# Nanobody substitutions at an interface with MinC

The target is the probable septum site-determining protein MinC from Alphaproteobacteria.

Target sequence: MFRAVSLAPQAPAAEWLVLLDGALKRDPTLFDDKAVILDVAGLKPSASELESLIAELSTRRLRLLGIEGADSALPPTLPPRLVGGRPQGETLEAPAGPEEKPGVSSLTIEGSVRSGQSIVHPEGDVTVMGSVSSGAEILAGGSIHVYGALRGRAIAGAAKNPRARIYCRKFEPELLGIDRLVRTAEDMGTHLRGQAVQIWSDGGAIKIAALG

Starting nanobody sequence: QVQLQESGGGLVQAGGSLRLSCAASGRTSGIIATGWYRQAPGKEREFVATIIIGGITKYADSVKGRFTISRDNAKNTVYLQMNSLKPEDTAVYYCAASTRLWGFSYEDPEDYDYWGQGTQVTVSS

Modelled complex:
């Protein structure tokens, strides 16, 4: 029984590899027991660039089954070119960082997140239609929207997405994170507490402003 | 500064159980992940288990199904329940904490900023 996953790198390949590394650090078993089809149509590499990319993927323990979307004949030392090749069996979504698909990865929680509960959605945005209680945790690859009080912990942009934002109607958090930046309640002061705010990163720091 | 104190180590017969505790003190509100590592004599330090913000847990293959990591945030304490112990589990067990966001992978010792002094676990045959 054979299972394959399709990866579609985007230019520039070096930045795409950094995002892939973030996804693999997040889940080192992401491609375990899976064969990978590399779809290079969006990258359109030269043969030399393709050899370099394949070498980089080899060091990351990916098993390449074949290459799709290449315009030219491949050297015999590379995985075979696939024309119209299709993954079979289990389908994994592409890592969120190398390929962006708006709306595919959004998660909506129709109520509140209670103490002791955790929401983990590394593929994209999380929206909470209620509050996030003290002792509750939200971890998102994208932005977090809280249509209530944010009292617990919220980390947005966990997959190297510094453009992610956090929004809430009542600002009382225990901890905020965006990308690699972390602020605790101890570090934030009290002047915006209880207000509706937006939270983002700029210049290596977490910024917080009232929504008005 | 975060300070970590391990406890619960000791001598146990093969097949037995032991629960390690890692109590954190100081500026604990910034802890993102807490993990356990072990080092047997003459060997490199190896990853055992970690628990990450969001309740995510990861285990080394050698301990999956036998060890369970958990946390009690009210007590700022992380536990390692070790069941079905084997002589090869004999080691000094270290607790480690990270205050940095590394996504969901905290298996590399360099991902951790703070370390405890260790507690000895000895499993006799």
């Amino acid at each position: 029984m054979f299972r394959a996953v399709s990866l579609a790198p985007q230019a520039p390949a070096a930045e795409w590899l950094v995002l892939l590394d973030g996804a693999l650090k997040r889940d080192p078993t992401l491609f375990d027991d899976k064969a990978v089809i590399l779809d290079v149509a969006g990258l359109k590499p030269s043969a030399s660039e393709l050899e370099s990319l394949i070498a980089e993927l080899s060091t990351r323990r990916l098993r390449l089954l074949g290459i799709e979307g290449a315009d030219s004949a491949l050297p015999p030392t590379l995985p075979p070119r696939l024309v119209g090749g299709r993954p079979q069996g289990e389908t994994l979504e592409a890592p969120a960082g190398p390929e962006e698909k708006p709306g595919v990865s959004s998660l909506t929680i129709e109520g509140s997140v209670r103490s002791g509960q955790s929401i983990v959605h590394p593929e994209g945005d999380v929206t909470v239609m209620g509050s996030v209680s003290s002792g509750a945790e939200i971890l998102a690859g994208g932005s977090i929207h809280v249509y209530g009080a944010l009292r617990g912990r919220a980390i947005a942009g966990a997959a190297k997405n510094p453009r992610a934002r956090i929004y809430c109607r009542k600002f009382e958090p225990e901890l905020l994170g965006i990308d690699r930046l972390v602020r605790t309640a101890e570090d934030m002061g009290t002047h915006l507490r209880g207000q509706a705010v937006q939270i983002w990163s700029d210049g290596g720091a977490i910024k917080i402003a009232a929504l008005g | 500064q975060v300070q970590l104190q391990e406890s619960g180590g000791g001598l146990v017969q093969a097949g037995g159980s032991l629960r390690l505790s890692c109590a954190a003190s100081g500026r604990t509100s910034g802890i993102i992940a807490t993990g356990w590592y072990r080092q047997a004599p003459g060997k490199e330090r190896e990853f055992v288990a970690t628990i990450i913000i969001g309740g995510i847990t990861k285990y080394a293959d050698s301990v999956k199904g036998r060890f369970t990591i958990s946390r009690d945030n009210a007590k700022n304490t992380v536990y390692l329940q070790m069941n079905s112990l084997k002589p090869e589990d004999t080691a000094v067990y270290y607790c480690a904490a990270s205050t940095r966001l590394w996504g969901f992978s905290y298996e590399d010792p360099e991902d951790y900023d703070y370390w405890g002094q260790g507690t000895q676990v000895t499993v006799s045959s």

All structures and effects on binding described here are computational predictions, not measurements.

## CDR3 and CDR1 near target R180 and L175

Round 1 tests W102→H in the binder's CDR3 (numbering is sequential along each chain), and the substitution is predicted to stabilize the complex. Neither tryptophan nor histidine keeps a consistent contact with the target. The nanobody shifts, however, and its I32 comes to rest against target L175, so the benefit may be indirect. H102 enters the baseline, the best design so far.

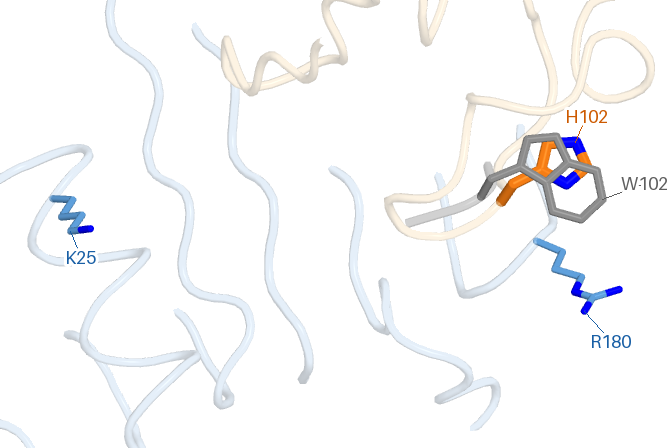
W102→H near target K25 and R180, with the old side chain in gray, the new one in orange and target residues in blue. Only one of the repeated predictions is pictured each time, with dashes for its possible hydrogen bonds; the text follows the consensus of the predictions, so the two can differ.

Round 2 makes I32→S in CDR1, with a strongly negative predicted effect. Isoleucine provides a hydrophobic contact with target L175, whereas the serine variant cannot be placed reliably on MinC. A short, polar side chain is probably a poor partner for that leucine. I32 stays.

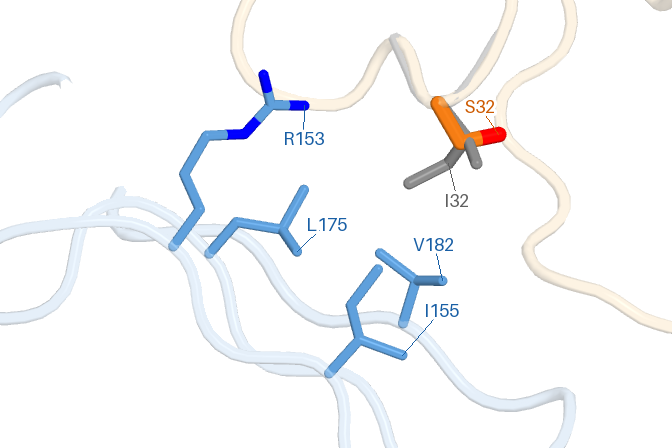
I32→S, overlaid on the baseline pose, with target R153, I155, L175 and V182.

## CDR contacts along the target strands

In round 3, I56→D in CDR2 is predicted to destabilize the complex severely. The isoleucine only grazes target V120 and L139, and with aspartate no dependable binding mode emerges. Losing so light a contact seems insufficient to explain the result, which may reflect the cost of placing a charge beside nonpolar side chains. The baseline keeps I56.

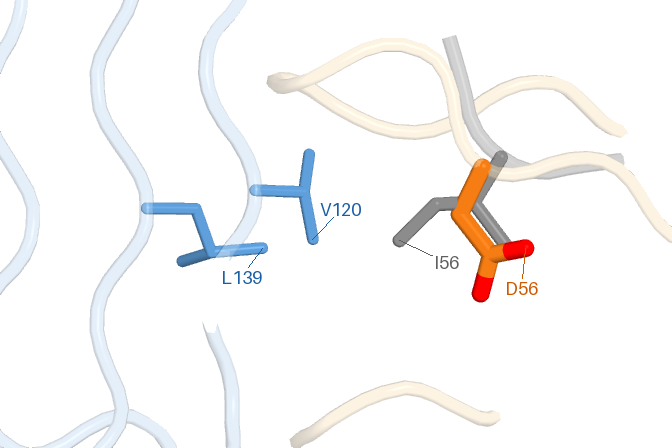
I56→D with target V120 and L139.

Round 4 combines G55→S/L101→D, in CDR2 and CDR3, and the predicted effect is strongly negative. Binder G55 lies just within reach of target R26 and E137, while binder L101 sits against target I155, D179, R180 and V182. The variant's position is uncertain. Aspartate would remove hydrophobic cover from I155 and V182 and might repel D179, but its effect cannot be separated from that of serine. Neither is kept.

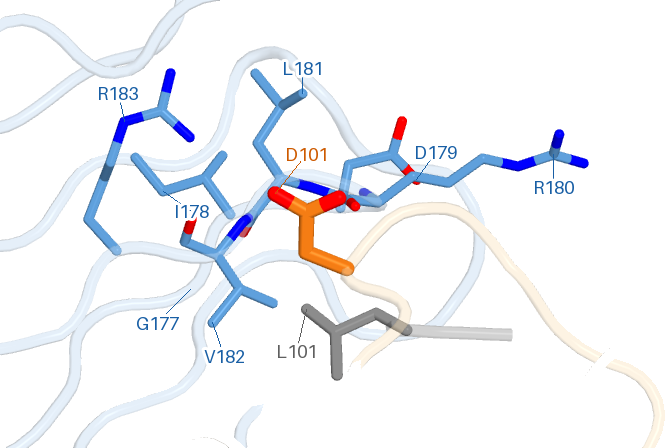
L101→D, overlaid on the baseline pose, with target residues G177 through R183.

For I31→V in CDR1, tested in round 5, the predicted effect is essentially neutral. Both residues hydrogen bond to target R153 through their backbone, which presumably makes the loss of a methyl group easy to tolerate. Binder I56 also settles closer to target V120, without evident benefit. I31 is retained.

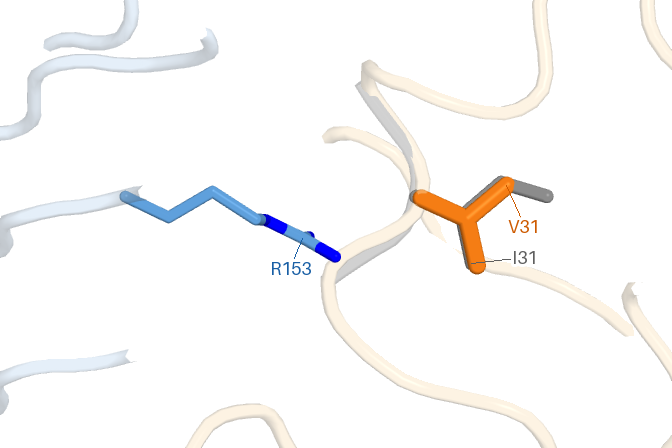
I31→V with target R153.

Round 6 pairs G30→Q/L101→E, in CDR1 and CDR3, and is predicted to destabilize the complex greatly. In the baseline, G30 brushes target R153, L175 and T184, and L101 covers target I155 and V182. The variant has no reliable placement. The result fits a preference for a hydrophobic residue at binder position 101, although glutamine could also crowd the CDR1 contact. Both substitutions are dropped.

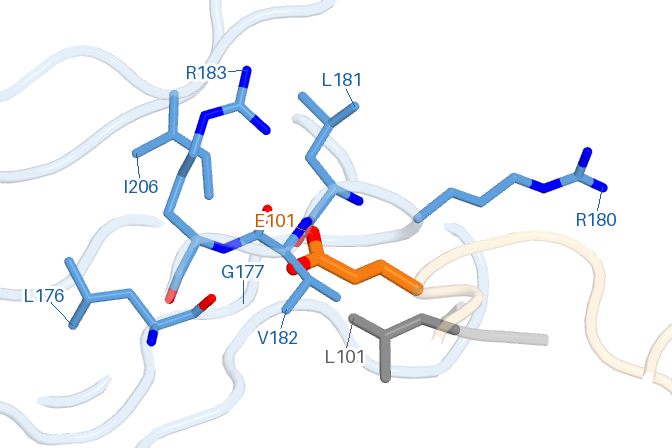
L101→E, overlaid on the baseline pose, with target residues including L176, R180, V182 and R183.

Round 7 introduces I53→Y in CDR2, and the predicted effect is negative. Isoleucine lies against target E137, R153 and I155. Tyrosine keeps these contacts, reaches target I138 and L139, and hydrogen bonds to the target backbone at I138, R153 and A154. The added contacts do not explain the loss, though the bonds may fail to repay the cost of stripping water from the hydroxyl. The baseline is unchanged.

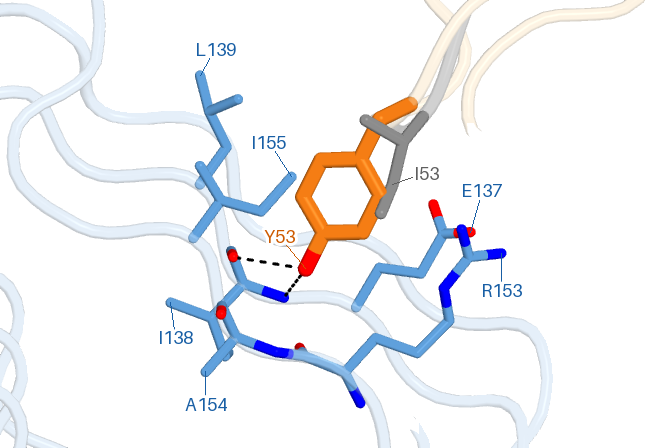
I53→Y, with the previous binder overlaid on the new pose, among target E137, I138, L139, R153, A154 and I155.

In round 8, the adjacent CDR2 substitutions G55→T/I56→Q are predicted to destabilize the complex. As the nanobody shifts, position 55 exchanges faint contacts with target R26 and E137 for a firmer one with S118. Glutamine rests on target V120, where isoleucine skims V120 and L139. Reduced loop flexibility or a polar amide against valine could each be responsible, and the pair is not carried forward.

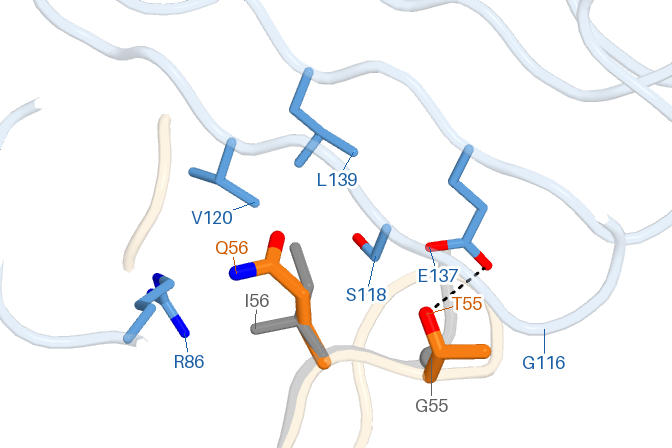
G55→T/I56→Q, with the previous binder overlaid on the new pose, near target S118, V120, E137 and L139.

## CDR1 beside target E186

Round 9 tests S29→D in CDR1, with a negative predicted effect. Serine has only marginal contact with target R153, L175, T184 and E186. Aspartate makes a backbone hydrogen bond to R153 and lies against T184, but it also brings a negative charge close to E186, on a target helix. Repulsion plausibly outweighs the new contacts, and the baseline stands.

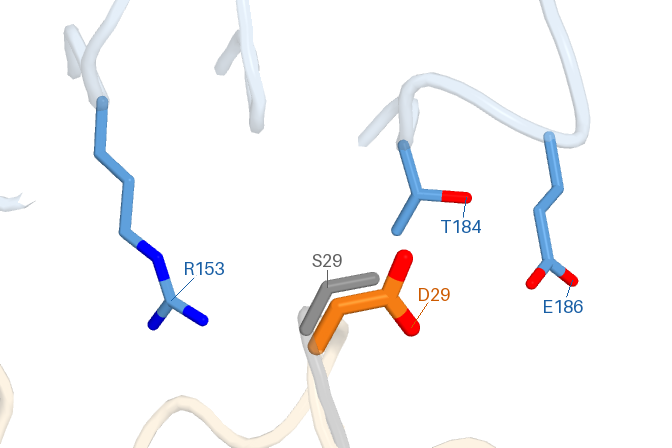
S29→D with target R153, T184 and E186.

## The surface around target L139 and I155

In round 10, L101→Y in CDR3 is predicted to stabilize the complex. Leucine contacts target I155, D179, R180 and V182. Tyrosine keeps the first two, leaves the others, and reaches target loop residue A158, hydrogen bonding to its backbone. The ring probably suits this surface because it spans I155 and A158. The nanobody also moves, and its I32 loses the contact with target L175, which appears dispensable in this arrangement. Y101 joins the baseline.

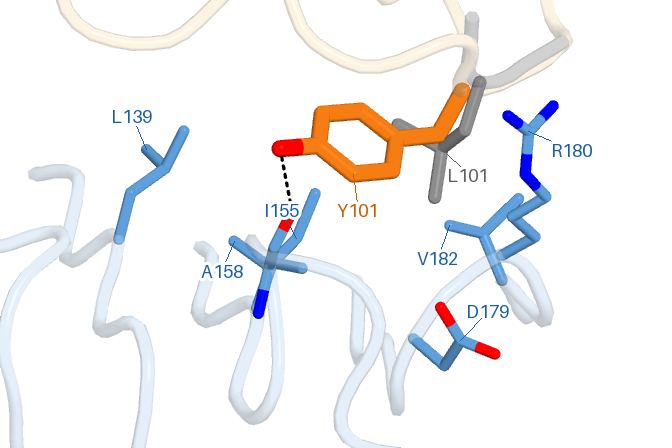
L101→Y, with the previous binder overlaid on the new pose, among target L139, I155, A158, D179, R180 and V182.

Round 11 makes I53→F in CDR2, and the predicted effect is positive. Phenylalanine retains the contacts of isoleucine with target E137, L139, R153 and I155 and adds I138 and A154. It covers much the same strand surface as the tyrosine of round 7, suggesting that the site favors a ring without a hydroxyl, although the two rounds start from different baselines. F53 is carried forward.

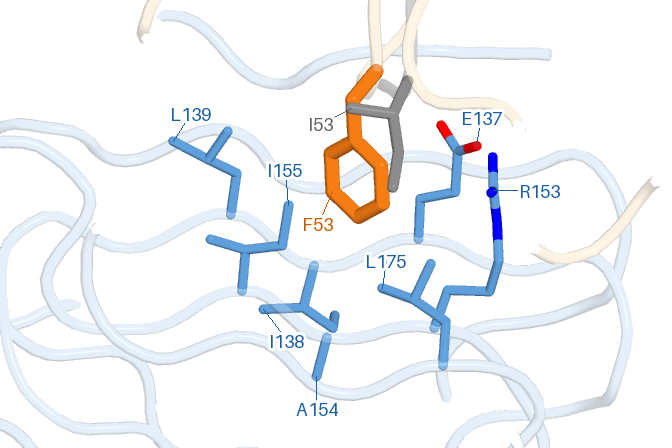
I53→F with target E137, I138, L139, R153, A154, I155 and L175.

## The CDR1 and CDR2 margins

The G30→S substitution in CDR1, made in round 12, leaves predicted stability about the same. Serine, like glycine, only skims target R153, L175 and T184. There seems to be room for a small side chain, but the hydroxyl gains no clear partner. G30 remains.

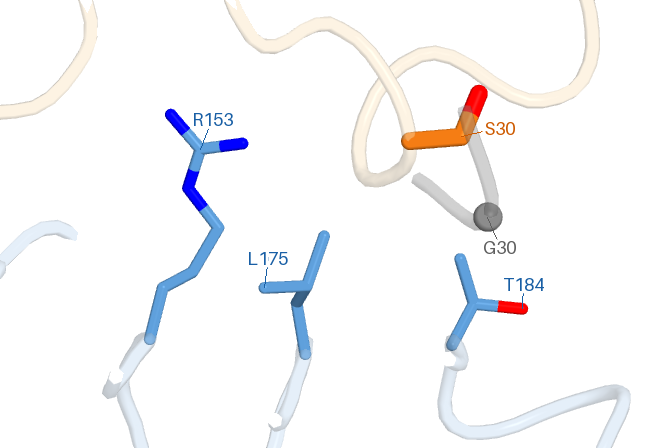
G30→S with target R153, L175 and T184.

Round 13 places I56→W in CDR2 and is predicted to destabilize the complex. Tryptophan presses against target V120, which isoleucine touches only lightly, so the contacts alone do not account for the result. The bulky indole may fit this edge of the interface poorly. I56 is kept.

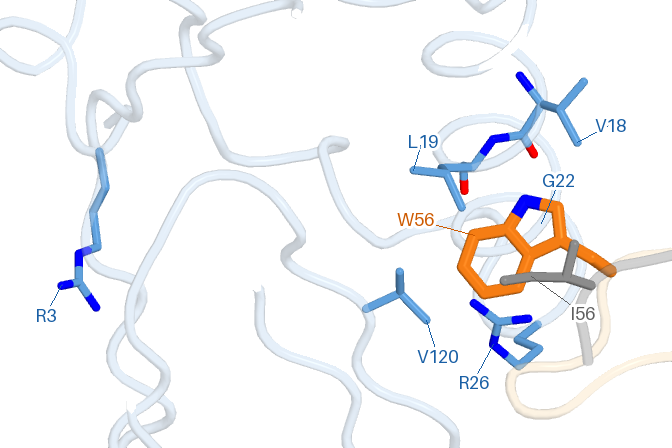
I56→W with target R3, V18, L19, G22, R26 and V120.

## Contacts with the target loops

Round 14 joins S29→K/Y101→F, in CDR1 and CDR3, and the predicted effect is positive. Lysine preserves the backbone hydrogen bond that serine now makes to target R153, and it lies along target E174 to form a salt bridge. Phenylalanine contacts target L139, I155 and A158, just as tyrosine does in the current baseline. The salt bridge is an attractive explanation, given the opposite result with aspartate in round 9, but neither substitution is tested alone. Both enter the baseline.

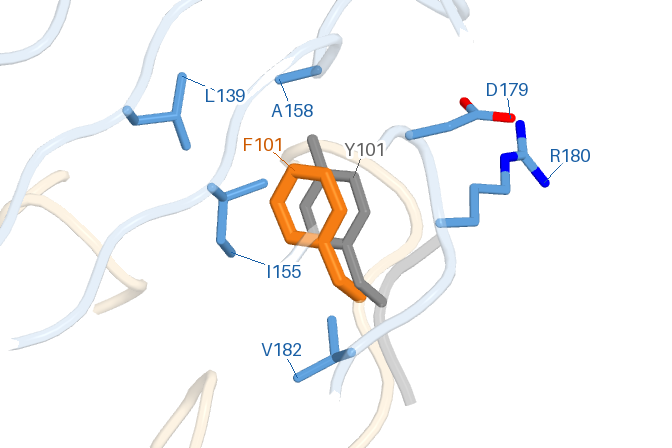
Y101→F with target L139, I155, A158, D179, R180 and V182.

In round 15, F101→Q in CDR3 is predicted to destabilize the complex sharply. The phenyl ring covers target L139, I155 and A158, while the glutamine variant has no well-defined position on MinC. Unlike rounds 4 and 6, this round isolates position 101, and it suggests that even an uncharged polar side chain cannot replace the hydrophobic contact. F101 stays.

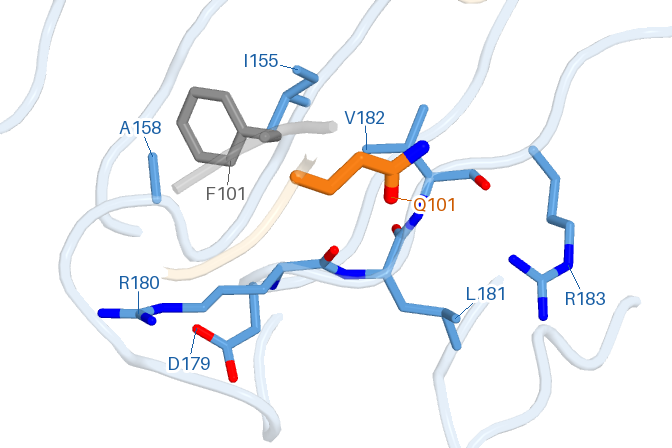
F101→Q, overlaid on the baseline pose, with target I155, A158 and D179 through R183.

Round 16 tests F104→R in CDR3, with no appreciable predicted effect. The contact of phenylalanine with target L139 is lost, and arginine sits near the like charge of target R180. Both changes look unfavorable, so the contacts leave the tolerance unexplained, though binder F53 and F101 may already cover L139 adequately. The baseline retains F104.

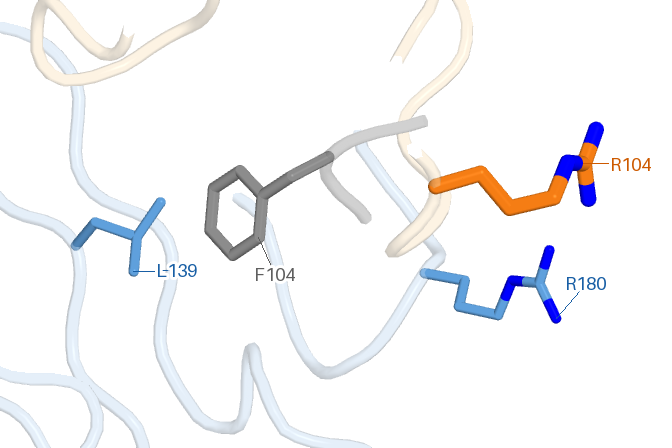
F104→R with target L139 and R180.

For F101→I in CDR3, tested in round 17, the predicted effect is negative. Isoleucine keeps target I155 but trades L139 and A158 for D179, R180 and V182, reproducing the earlier footprint of leucine. Elsewhere, binder F104 gains contact with target P122, and binder framework residue R71 loses its hydrogen bond to target S118. An aliphatic side chain apparently sustains a defined complex but lacks the reach of the ring. F101 is retained.

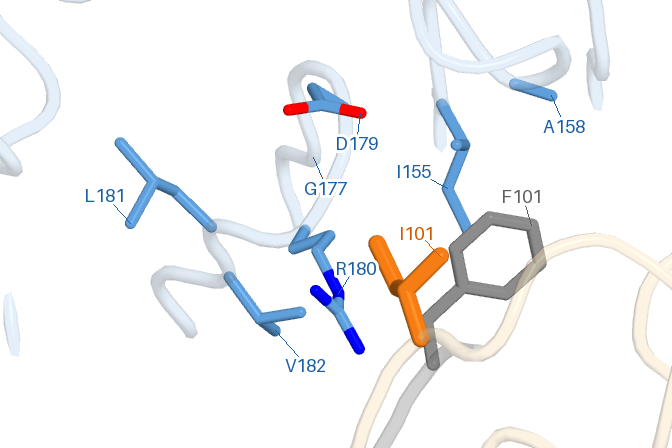
F101→I with target I155, A158, G177 and D179 through V182.

## The interface as a whole

The best design of the series is the baseline from round 14. It differs from the start by S29→K/I53→F/L101→F/W102→H and is predicted to form a far more stable complex.

Final nanobody sequence: QVQLQESGGGLVQAGGSLRLSCAASGRTKGIIATGWYRQAPGKEREFVATIIFGGITKYADSVKGRFTISRDNAKNTVYLQMNSLKPEDTAVYYCAASTRFHGFSYEDPEDYDYWGQGTQVTVSS

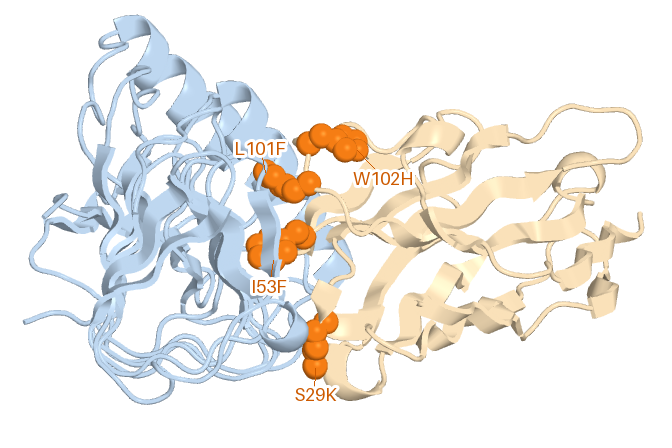
The whole final complex, with MinC in pale blue, the nanobody in pale orange and the side chains that differ from the start as orange spheres.

The predictions favor a binder that covers the hydrophobic surface around target L139 and I155 with two aromatic rings. Phenylalanine is the preferred residue among those tried at binder position 53. At position 101, phenylalanine or tyrosine reaches target A158 and fares better than an aliphatic residue. Histidine is preferred over tryptophan at position 102, despite making no steady contact.

Polar contacts surround this center. In the modelled complex, binder R27 pairs with target E186 and D187, binder K29 with target E174, and binder R71 with target E137, although neither arginine is varied here. The binder backbone also hydrogen bonds to target R153 from positions 29 and 31, and to target E137 from G54. Isoleucine remains the favored residue at binder positions 32 and 56, while serine at 30, valine at 31 and arginine at 104 are tolerated.

The predictions disfavor serine at binder position 32, aspartate at 29 or 56, tyrosine at 53, tryptophan at 56, and glutamine or, probably, an acidic residue at 101. More contact alone does not ensure a predicted gain: the favored designs match nonpolar rings to the target's hydrophobic center and positive charges to the acidic residues around it.